# Nanobody mutations at the surface of fumarase D

The target was fumarase D from Pseudomonadota: MKFSEQEIKPVWDEVARLIGDSVMQLRHRGEVLSVETLARHLTQRLAESHDIERRILIGAAINMLKDGK

The starting binder was a nanobody (VHH): EVQLVESGGGLVQPGGSLRLSCAASRFSSPYYLMYWVRQAPGKGLEWVSEILVSVGTTKYPDSVKGRFTISRDNAKNTLYLQMNSLRPEDTAVYYCAAREGRVVGGRIRFPDYRGQGTLVTVSS

All structures and binding outcomes were computed, not measured. Residues are numbered sequentially along each chain, not by an antibody scheme, and belong to the binder unless assigned to the target.

The site was mostly helical. CDR1, the first binding loop, lay against target Phe3, Ile56, Ala60 and Met64. CDR2 met target Leu46 and the helix face from Arg55 to Asn63, while CDR3 reached target Glu7, Pro10, Ile52, Glu53, Ile56 and Leu57. Each step mutated the best design so far, called the reference, and was compared with it.

## Step 1: Arg99→Lys and Arg102→Val

With Arg99→Lys and Arg102→Val, predicted binding stayed about level. Lys99 kept arginine's packing against target Ile52 and Ile56 but lost its salt bridge to target Glu53, which suggested that the bridge was dispensable. Position 102 made no lasting contact in either form. The starting design remained the reference.

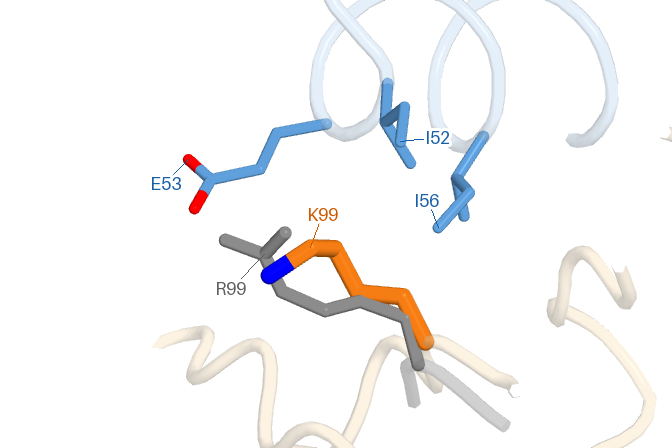
Arg99→Lys beside target Ile52, Glu53 and Ile56, with the old side chain gray, the new one orange and target residues blue. Only one of the repeated predictions is pictured each time, with dashes for its possible hydrogen bonds; the text counts only contacts that most of the models share.

## Step 2: Thr57→Ser and Phe110→His

The predicted interface with Thr57→Ser and Phe110→His was worse than that of the reference. Thr57 had only grazed the target, whereas Phe110 had rested on target Glu53, Ile56 and Leu57. A more polar ring may suit that patch poorly, but the variant could not be placed reliably.

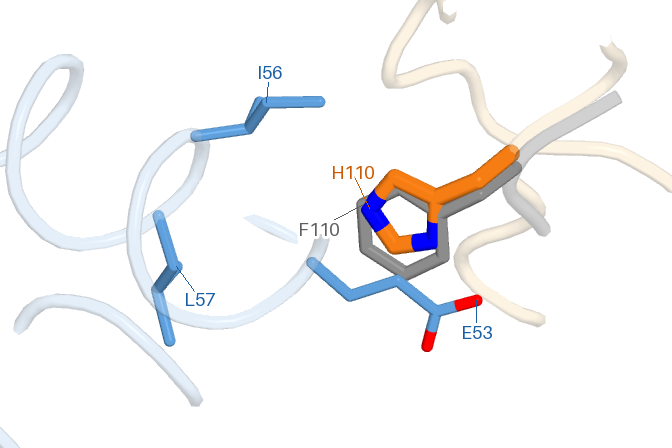
Phe110→His beside target Glu53, Ile56 and Leu57.

## Step 3: Leu33→Met and Gly106→Leu

Leu33→Met with Gly106→Leu appeared to impair predicted binding severely. Leu33 had contacted target Ile56, and Gly106 had skimmed target Pro10. The new complex was uncertain, so poorer packing at position 33 could not be distinguished from a loop that needed glycine's flexibility.

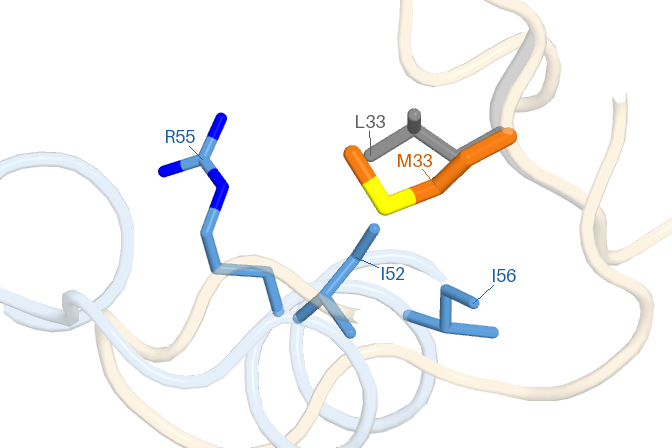
Leu33→Met, overlaid on the earlier pose, with target Ile52, Arg55 and Ile56.

## Step 4: Tyr31→Phe and Glu50→Gln

With Tyr31→Phe and Glu50→Gln, predicted binding went down. Tyr31, which had lain on target Ala60 and Met64, lost its hydroxyl, and Glu50 lost the charge that had paired with target Arg55. Either loss could have mattered, and no dependable model showed the new contacts.

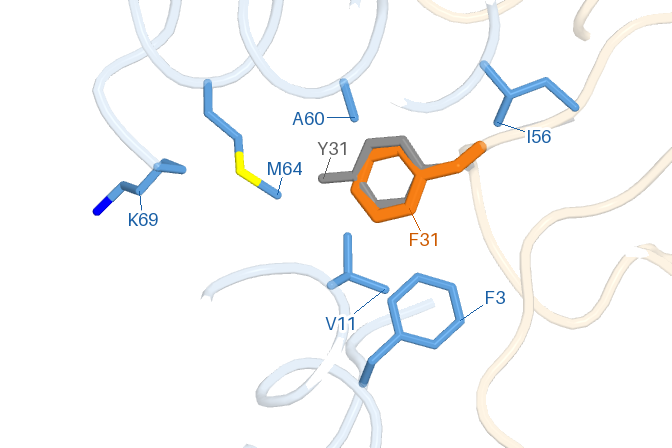
Tyr31→Phe among target Phe3, Ala60 and Met64.

## Step 5: Lys59→Gln and Gly106→Tyr

The modelled interface for Lys59→Gln with Gly106→Tyr ranked below that of the reference. Lys59 had pressed against target Arg55, so removing its like charge might have relieved repulsion. Lost packing or a bulky ring at position 106 may have outweighed that relief, although the variant's placement was unresolved.

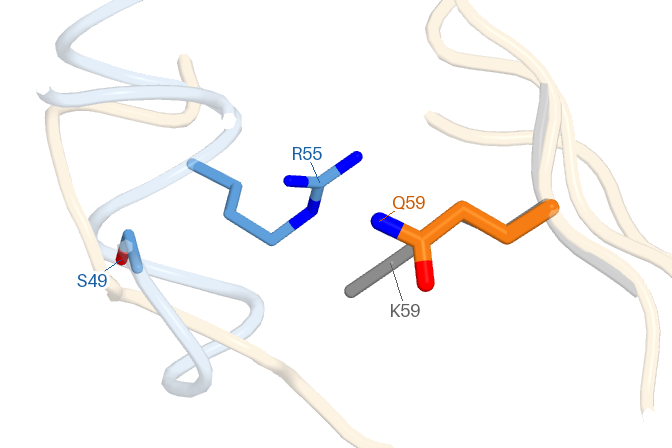
Lys59→Gln, overlaid on the earlier pose, with target Ser49 and Arg55.

## Step 6: Tyr31→Val, Arg99→Trp and Val103→Met

Tyr31→Val, Arg99→Trp and Val103→Met appeared to weaken predicted binding greatly. All altered interface residues: Tyr31 had met target Ala60 and Met64, Arg99 target Ile52, Glu53 and Ile56, and Val103 target Glu7 and Pro10. No trustworthy structure emerged, and no single mutation could be blamed.

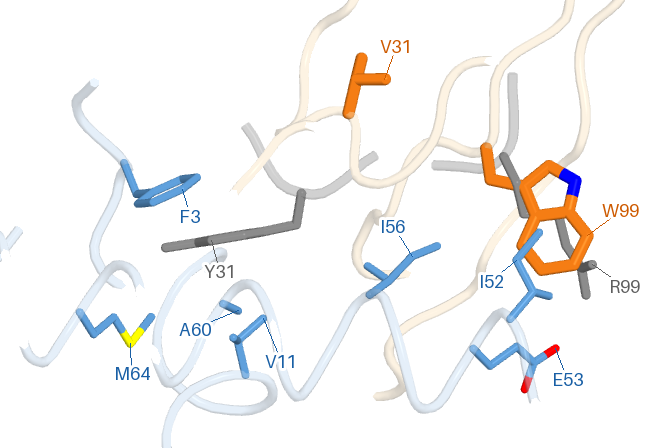
Arg99→Trp and Tyr31→Val, overlaid on the earlier pose, with target Ile52, Glu53, Ile56, Ala60 and Met64.

## Step 7: Val55→Ile, Arg99→Lys and Arg102→Val

With Val55→Ile, Arg99→Lys and Arg102→Val, predicted binding went up. The last two mutations had been neutral together in step 1 and gave the same contacts here, which pointed to Ile55. It retained valine's contacts with target Gly59 and Ile62 and also reached target Asn63, its extra carbon probably filling space along the helix. Elsewhere, Ile108 settled against target Pro10, and Lys59 stopped packing against target Arg55. All three mutations entered the reference.

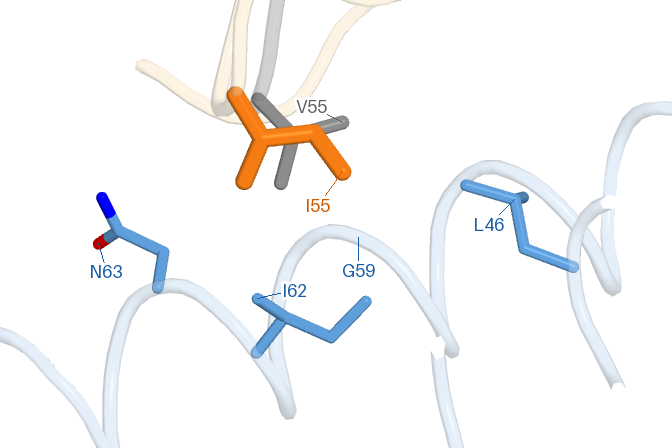
Val55→Ile beside target Leu46, Gly59, Ile62 and Asn63.

## Step 8: Ser29→Asp and Phe110→Ile

The predicted interface with Ser29→Asp and Phe110→Ile was far worse than that of the reference. Ser29 had made no consistent contact, while Phe110 had covered target Glu53, Ile56 and Leu57. A branched chain may replace a flat ring poorly there, but the geometry was uncertain and the added charge could also have contributed.

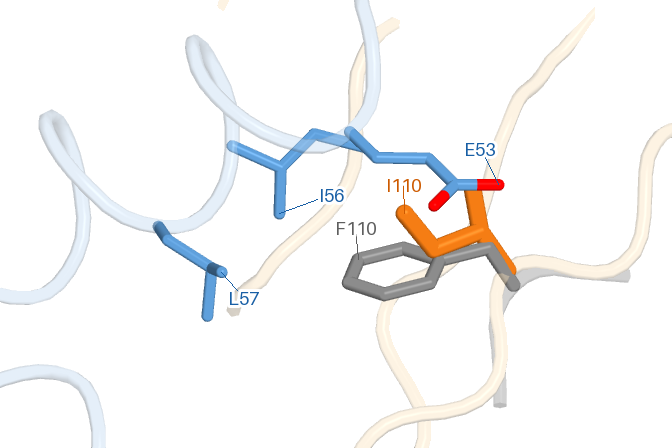
Phe110→Ile, overlaid on the earlier pose, with target Glu53, Ile56 and Leu57.

## Step 9: Ser28→Thr and Ser54→Ala

Ser28→Thr with Ser54→Ala appeared to have little effect on predicted binding. Position 28 gained only a glancing contact with target Phe3. Position 54 exchanged a backbone hydrogen bond to target Asn63 for packing against that residue, apparently an even trade. Neither mutation was kept.

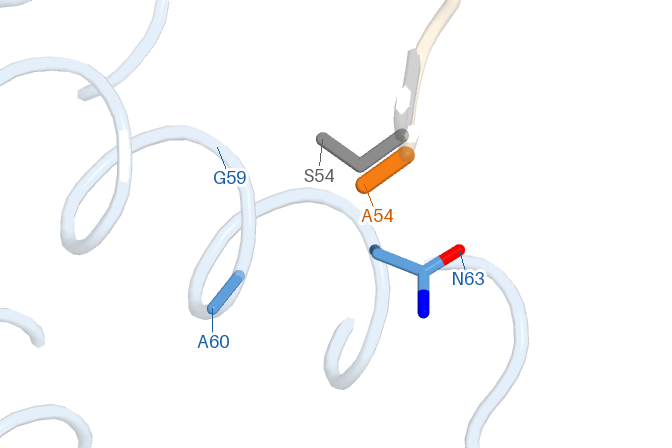
Ser54→Ala beside target Gly59, Ala60 and Asn63.

## Step 10: Tyr31→Met and Phe110→Trp

With Tyr31→Met and Phe110→Trp, predicted binding rose. Tyr31 had spanned target Phe3, Ala60, Asn63 and Met64, whereas Met31 lay on target Val11 and Ala60. Trp110 preserved the packing against target Glu53, Ile56 and Leu57 and added a hydrogen bond to that glutamate, as an indole NH can. Their separate contributions were unknown, and both were carried forward.

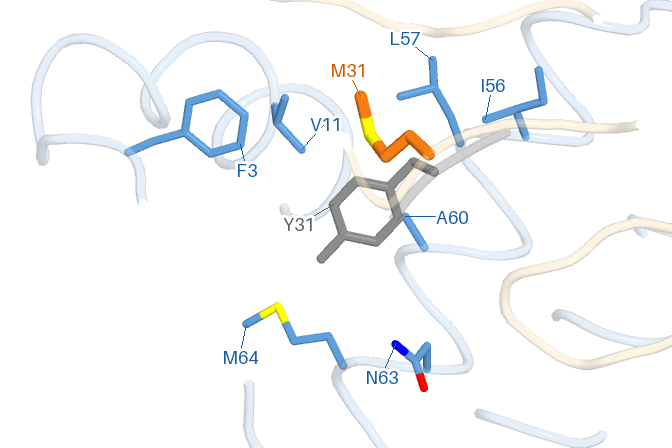
Tyr31→Met among target Phe3, Val11, Ala60, Asn63 and Met64.

## Step 11: Val103→Thr and Trp110→Phe

The computed interface for Val103→Thr with Trp110→Phe was much poorer than that of the reference. Val103 had fitted against target Glu7 and Pro10, but the similarly sized, polar threonine only brushed that region. Phe110 lacked the hydrogen bond to target Glu53. The binder also shifted, parting Leu33 from target Ile52 and Ile108 from target Pro10.

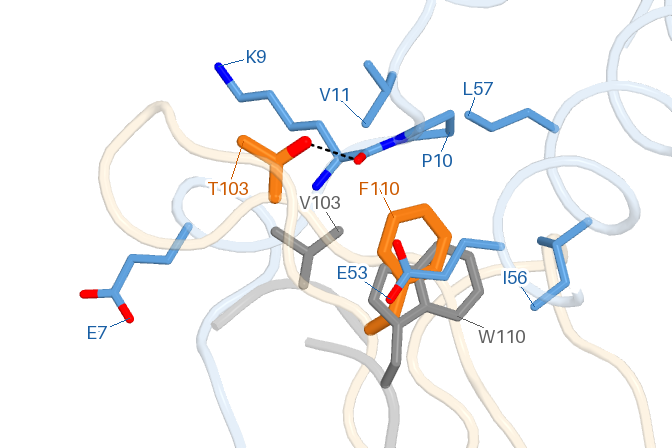
Trp110→Phe and Val103→Thr with target Glu7, Pro10, Glu53, Ile56 and Leu57.

## Step 12: Ser28→Asp and Val103→Leu

Ser28→Asp with Val103→Leu appeared to reduce predicted binding sharply. Leu103 held target Pro10 but lost target Glu7, hinting that valine's compact shape fitted better. Position 28, previously without stable contact, just reached target Met1, and its new charge remained another possible cause. A hydrogen bond gained between Ser54 and the backbone of target Gly59 did not compensate.

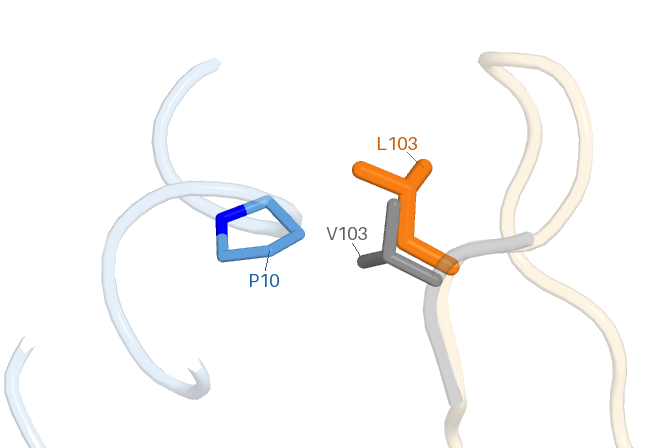
Val103→Leu beside target Pro10, with the old binder overlaid on the new pose.

## Step 13: Ser28→Pro, Ser54→Ala and Trp110→Phe

With Ser28→Pro, Ser54→Ala and Trp110→Phe, predicted binding fell. Position 110 lost its hydrogen bond to target Glu53, and Leu33 left target Ile52. However, Ala54 engaged target Gly59 and Asn63 more closely than serine had, and Pro30 gained target Met1. Position 28 had no steady partner before or after. These mixed changes did not clearly explain the decline.

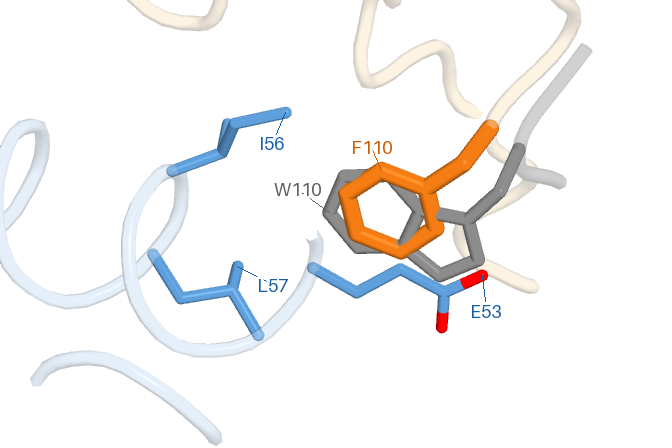
Trp110→Phe beside target Glu53, Ile56 and Leu57.

## Step 14: Met31→Thr and Glu50→Ser

The predicted interface with Met31→Thr and Glu50→Ser ranked far below that of the reference. Threonine may have been too short to replace methionine against target Val11 and Ala60, and serine could not form the salt bridge to target Arg55. As in step 4, changing both positions left the binding mode undefined.

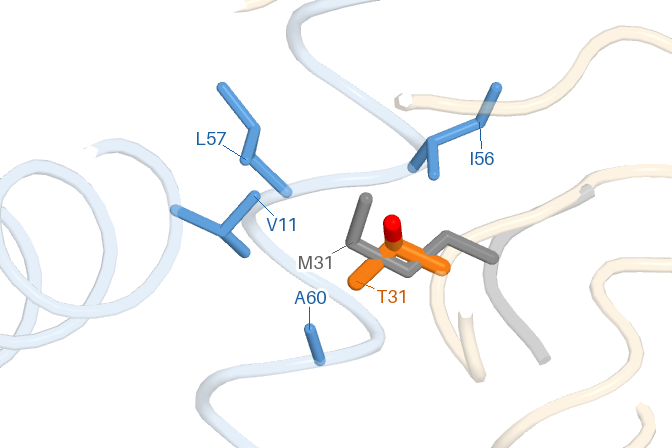
Met31→Thr among target Val11, Ile56, Leu57 and Ala60.

## Step 15: Gly106→Val and Trp110→Asn

Gly106→Val with Trp110→Asn appeared to damage predicted binding heavily. Asparagine removed the large ring covering target Ile56 and Leu57, while valine may have constrained the loop near target Pro10. The model was too uncertain to confirm either explanation.

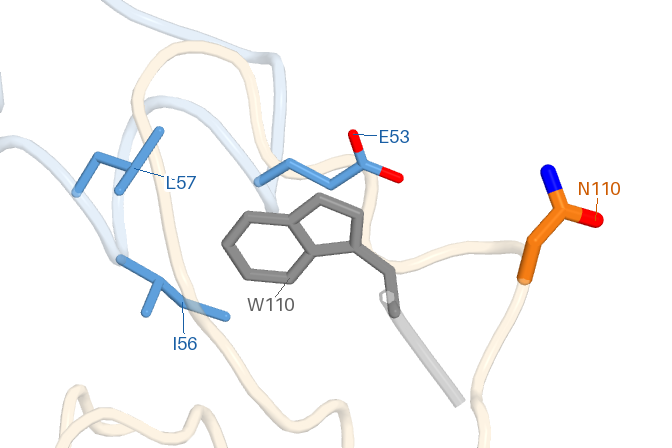
Trp110→Asn, overlaid on the earlier pose, with target Glu53, Ile56 and Leu57.

## Step 16: Ser54→Ala and Trp110→Phe

With Ser54→Ala and Trp110→Phe, predicted binding held roughly steady, and the reference was retained. Position 54 stayed peripheral. Phe110 kept the packing without the hydrogen bond, and Leu33 lost target Ile52. New contacts of Pro30, Met31 and Ile108 with target Met1, Phe3 and Glu14, respectively, may have compensated.

Step 13 differed only by Ser28→Pro, which implicated proline in that decline, perhaps through backbone restriction. Tolerance of Phe110 here also made Val103→Thr the likelier cause in step 11.

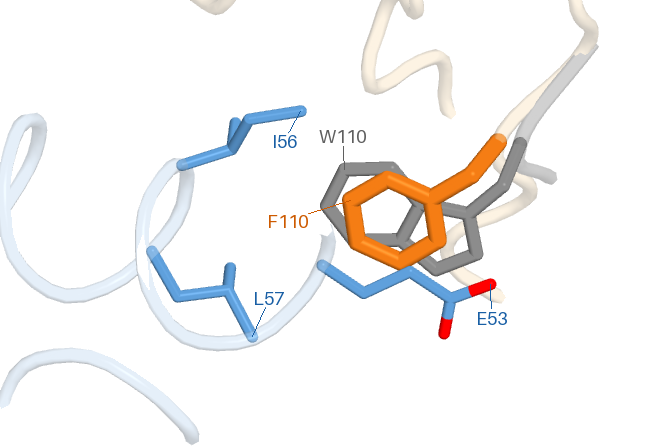
Trp110→Phe with target Glu53, Ile56 and Leu57.

## Step 17: Met31→Tyr and Gly101→Leu

The predicted interface with Met31→Tyr and Gly101→Leu was better than that of the reference. Gly101 had made no stable contact, but leucine reached target Phe3, Ile56 and Leu57, plausibly burying more hydrophobic surface. Tyr31 gave up methionine's contact with target Val11, covered target Phe3, Ala60, Asn63 and Met64, and hydrogen-bonded to that asparagine. Val103 also gained target Phe3. Neither mutation was tested alone, and both were kept.

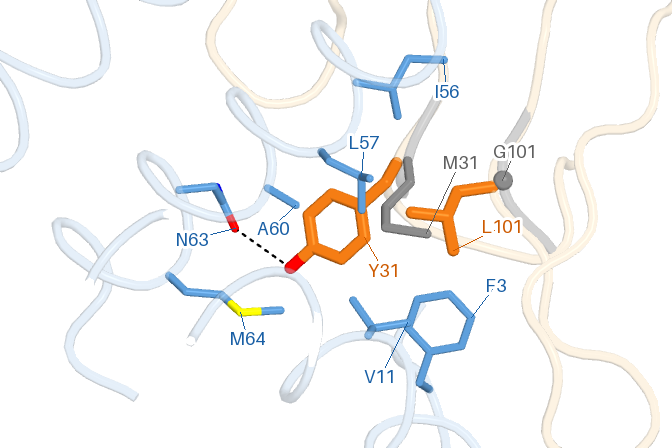
Met31→Tyr and Gly101→Leu among target Phe3, Ile56, Leu57, Ala60, Asn63 and Met64.

## The design with Val55→Ile, Arg99→Lys, Gly101→Leu, Arg102→Val and Phe110→Trp

Step 17 gave the best design of the series: EVQLVESGGGLVQPGGSLRLSCAASRFSSPYYLMYWVRQAPGKGLEWVSEILVSIGTTKYPDSVKGRFTISRDNAKNTLYLQMNSLRPEDTAVYYCAAKELVVVGGRIRWPDYRGQGTLVTVSS

Its interface was modelled with confidence, and its predicted binding was far better than that of the start.

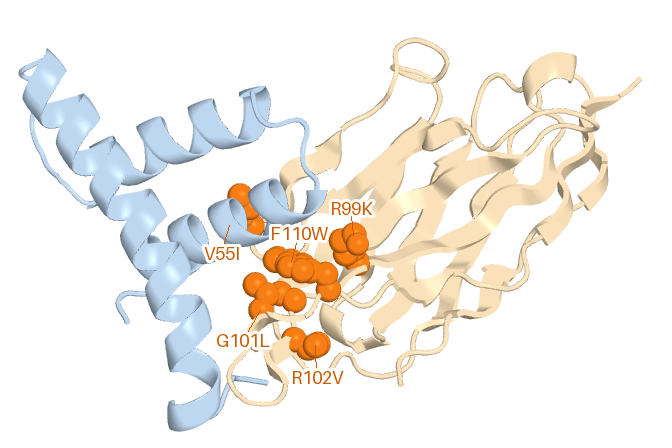
The whole final complex, with the target pale blue, the binder pale orange and side chains that differ from the start as orange spheres.

## What the target wanted from a binder

The predictions favored hydrophobic cover over target Phe3, Ile56 and Leu57, supplied collectively by Leu33, Leu101, the aliphatic stem of Lys99 and a large aromatic residue at 110, either tryptophan or phenylalanine. Farther along the helix, they favored isoleucine over valine at 55 and accepted tyrosine or methionine at 31. Leu52 and the acidic Glu50 met target Arg55, while the compact, nonpolar Val103 joined Ile108 against target Pro10.

Designs ranked lower when they removed the charge at 50, replaced Val103 or Gly106, put histidine, isoleucine or asparagine at 110, or put phenylalanine, valine or threonine at 31. Those mutations always came with others, so the case for avoiding each was tentative. A direct comparison argued more specifically against proline at 28.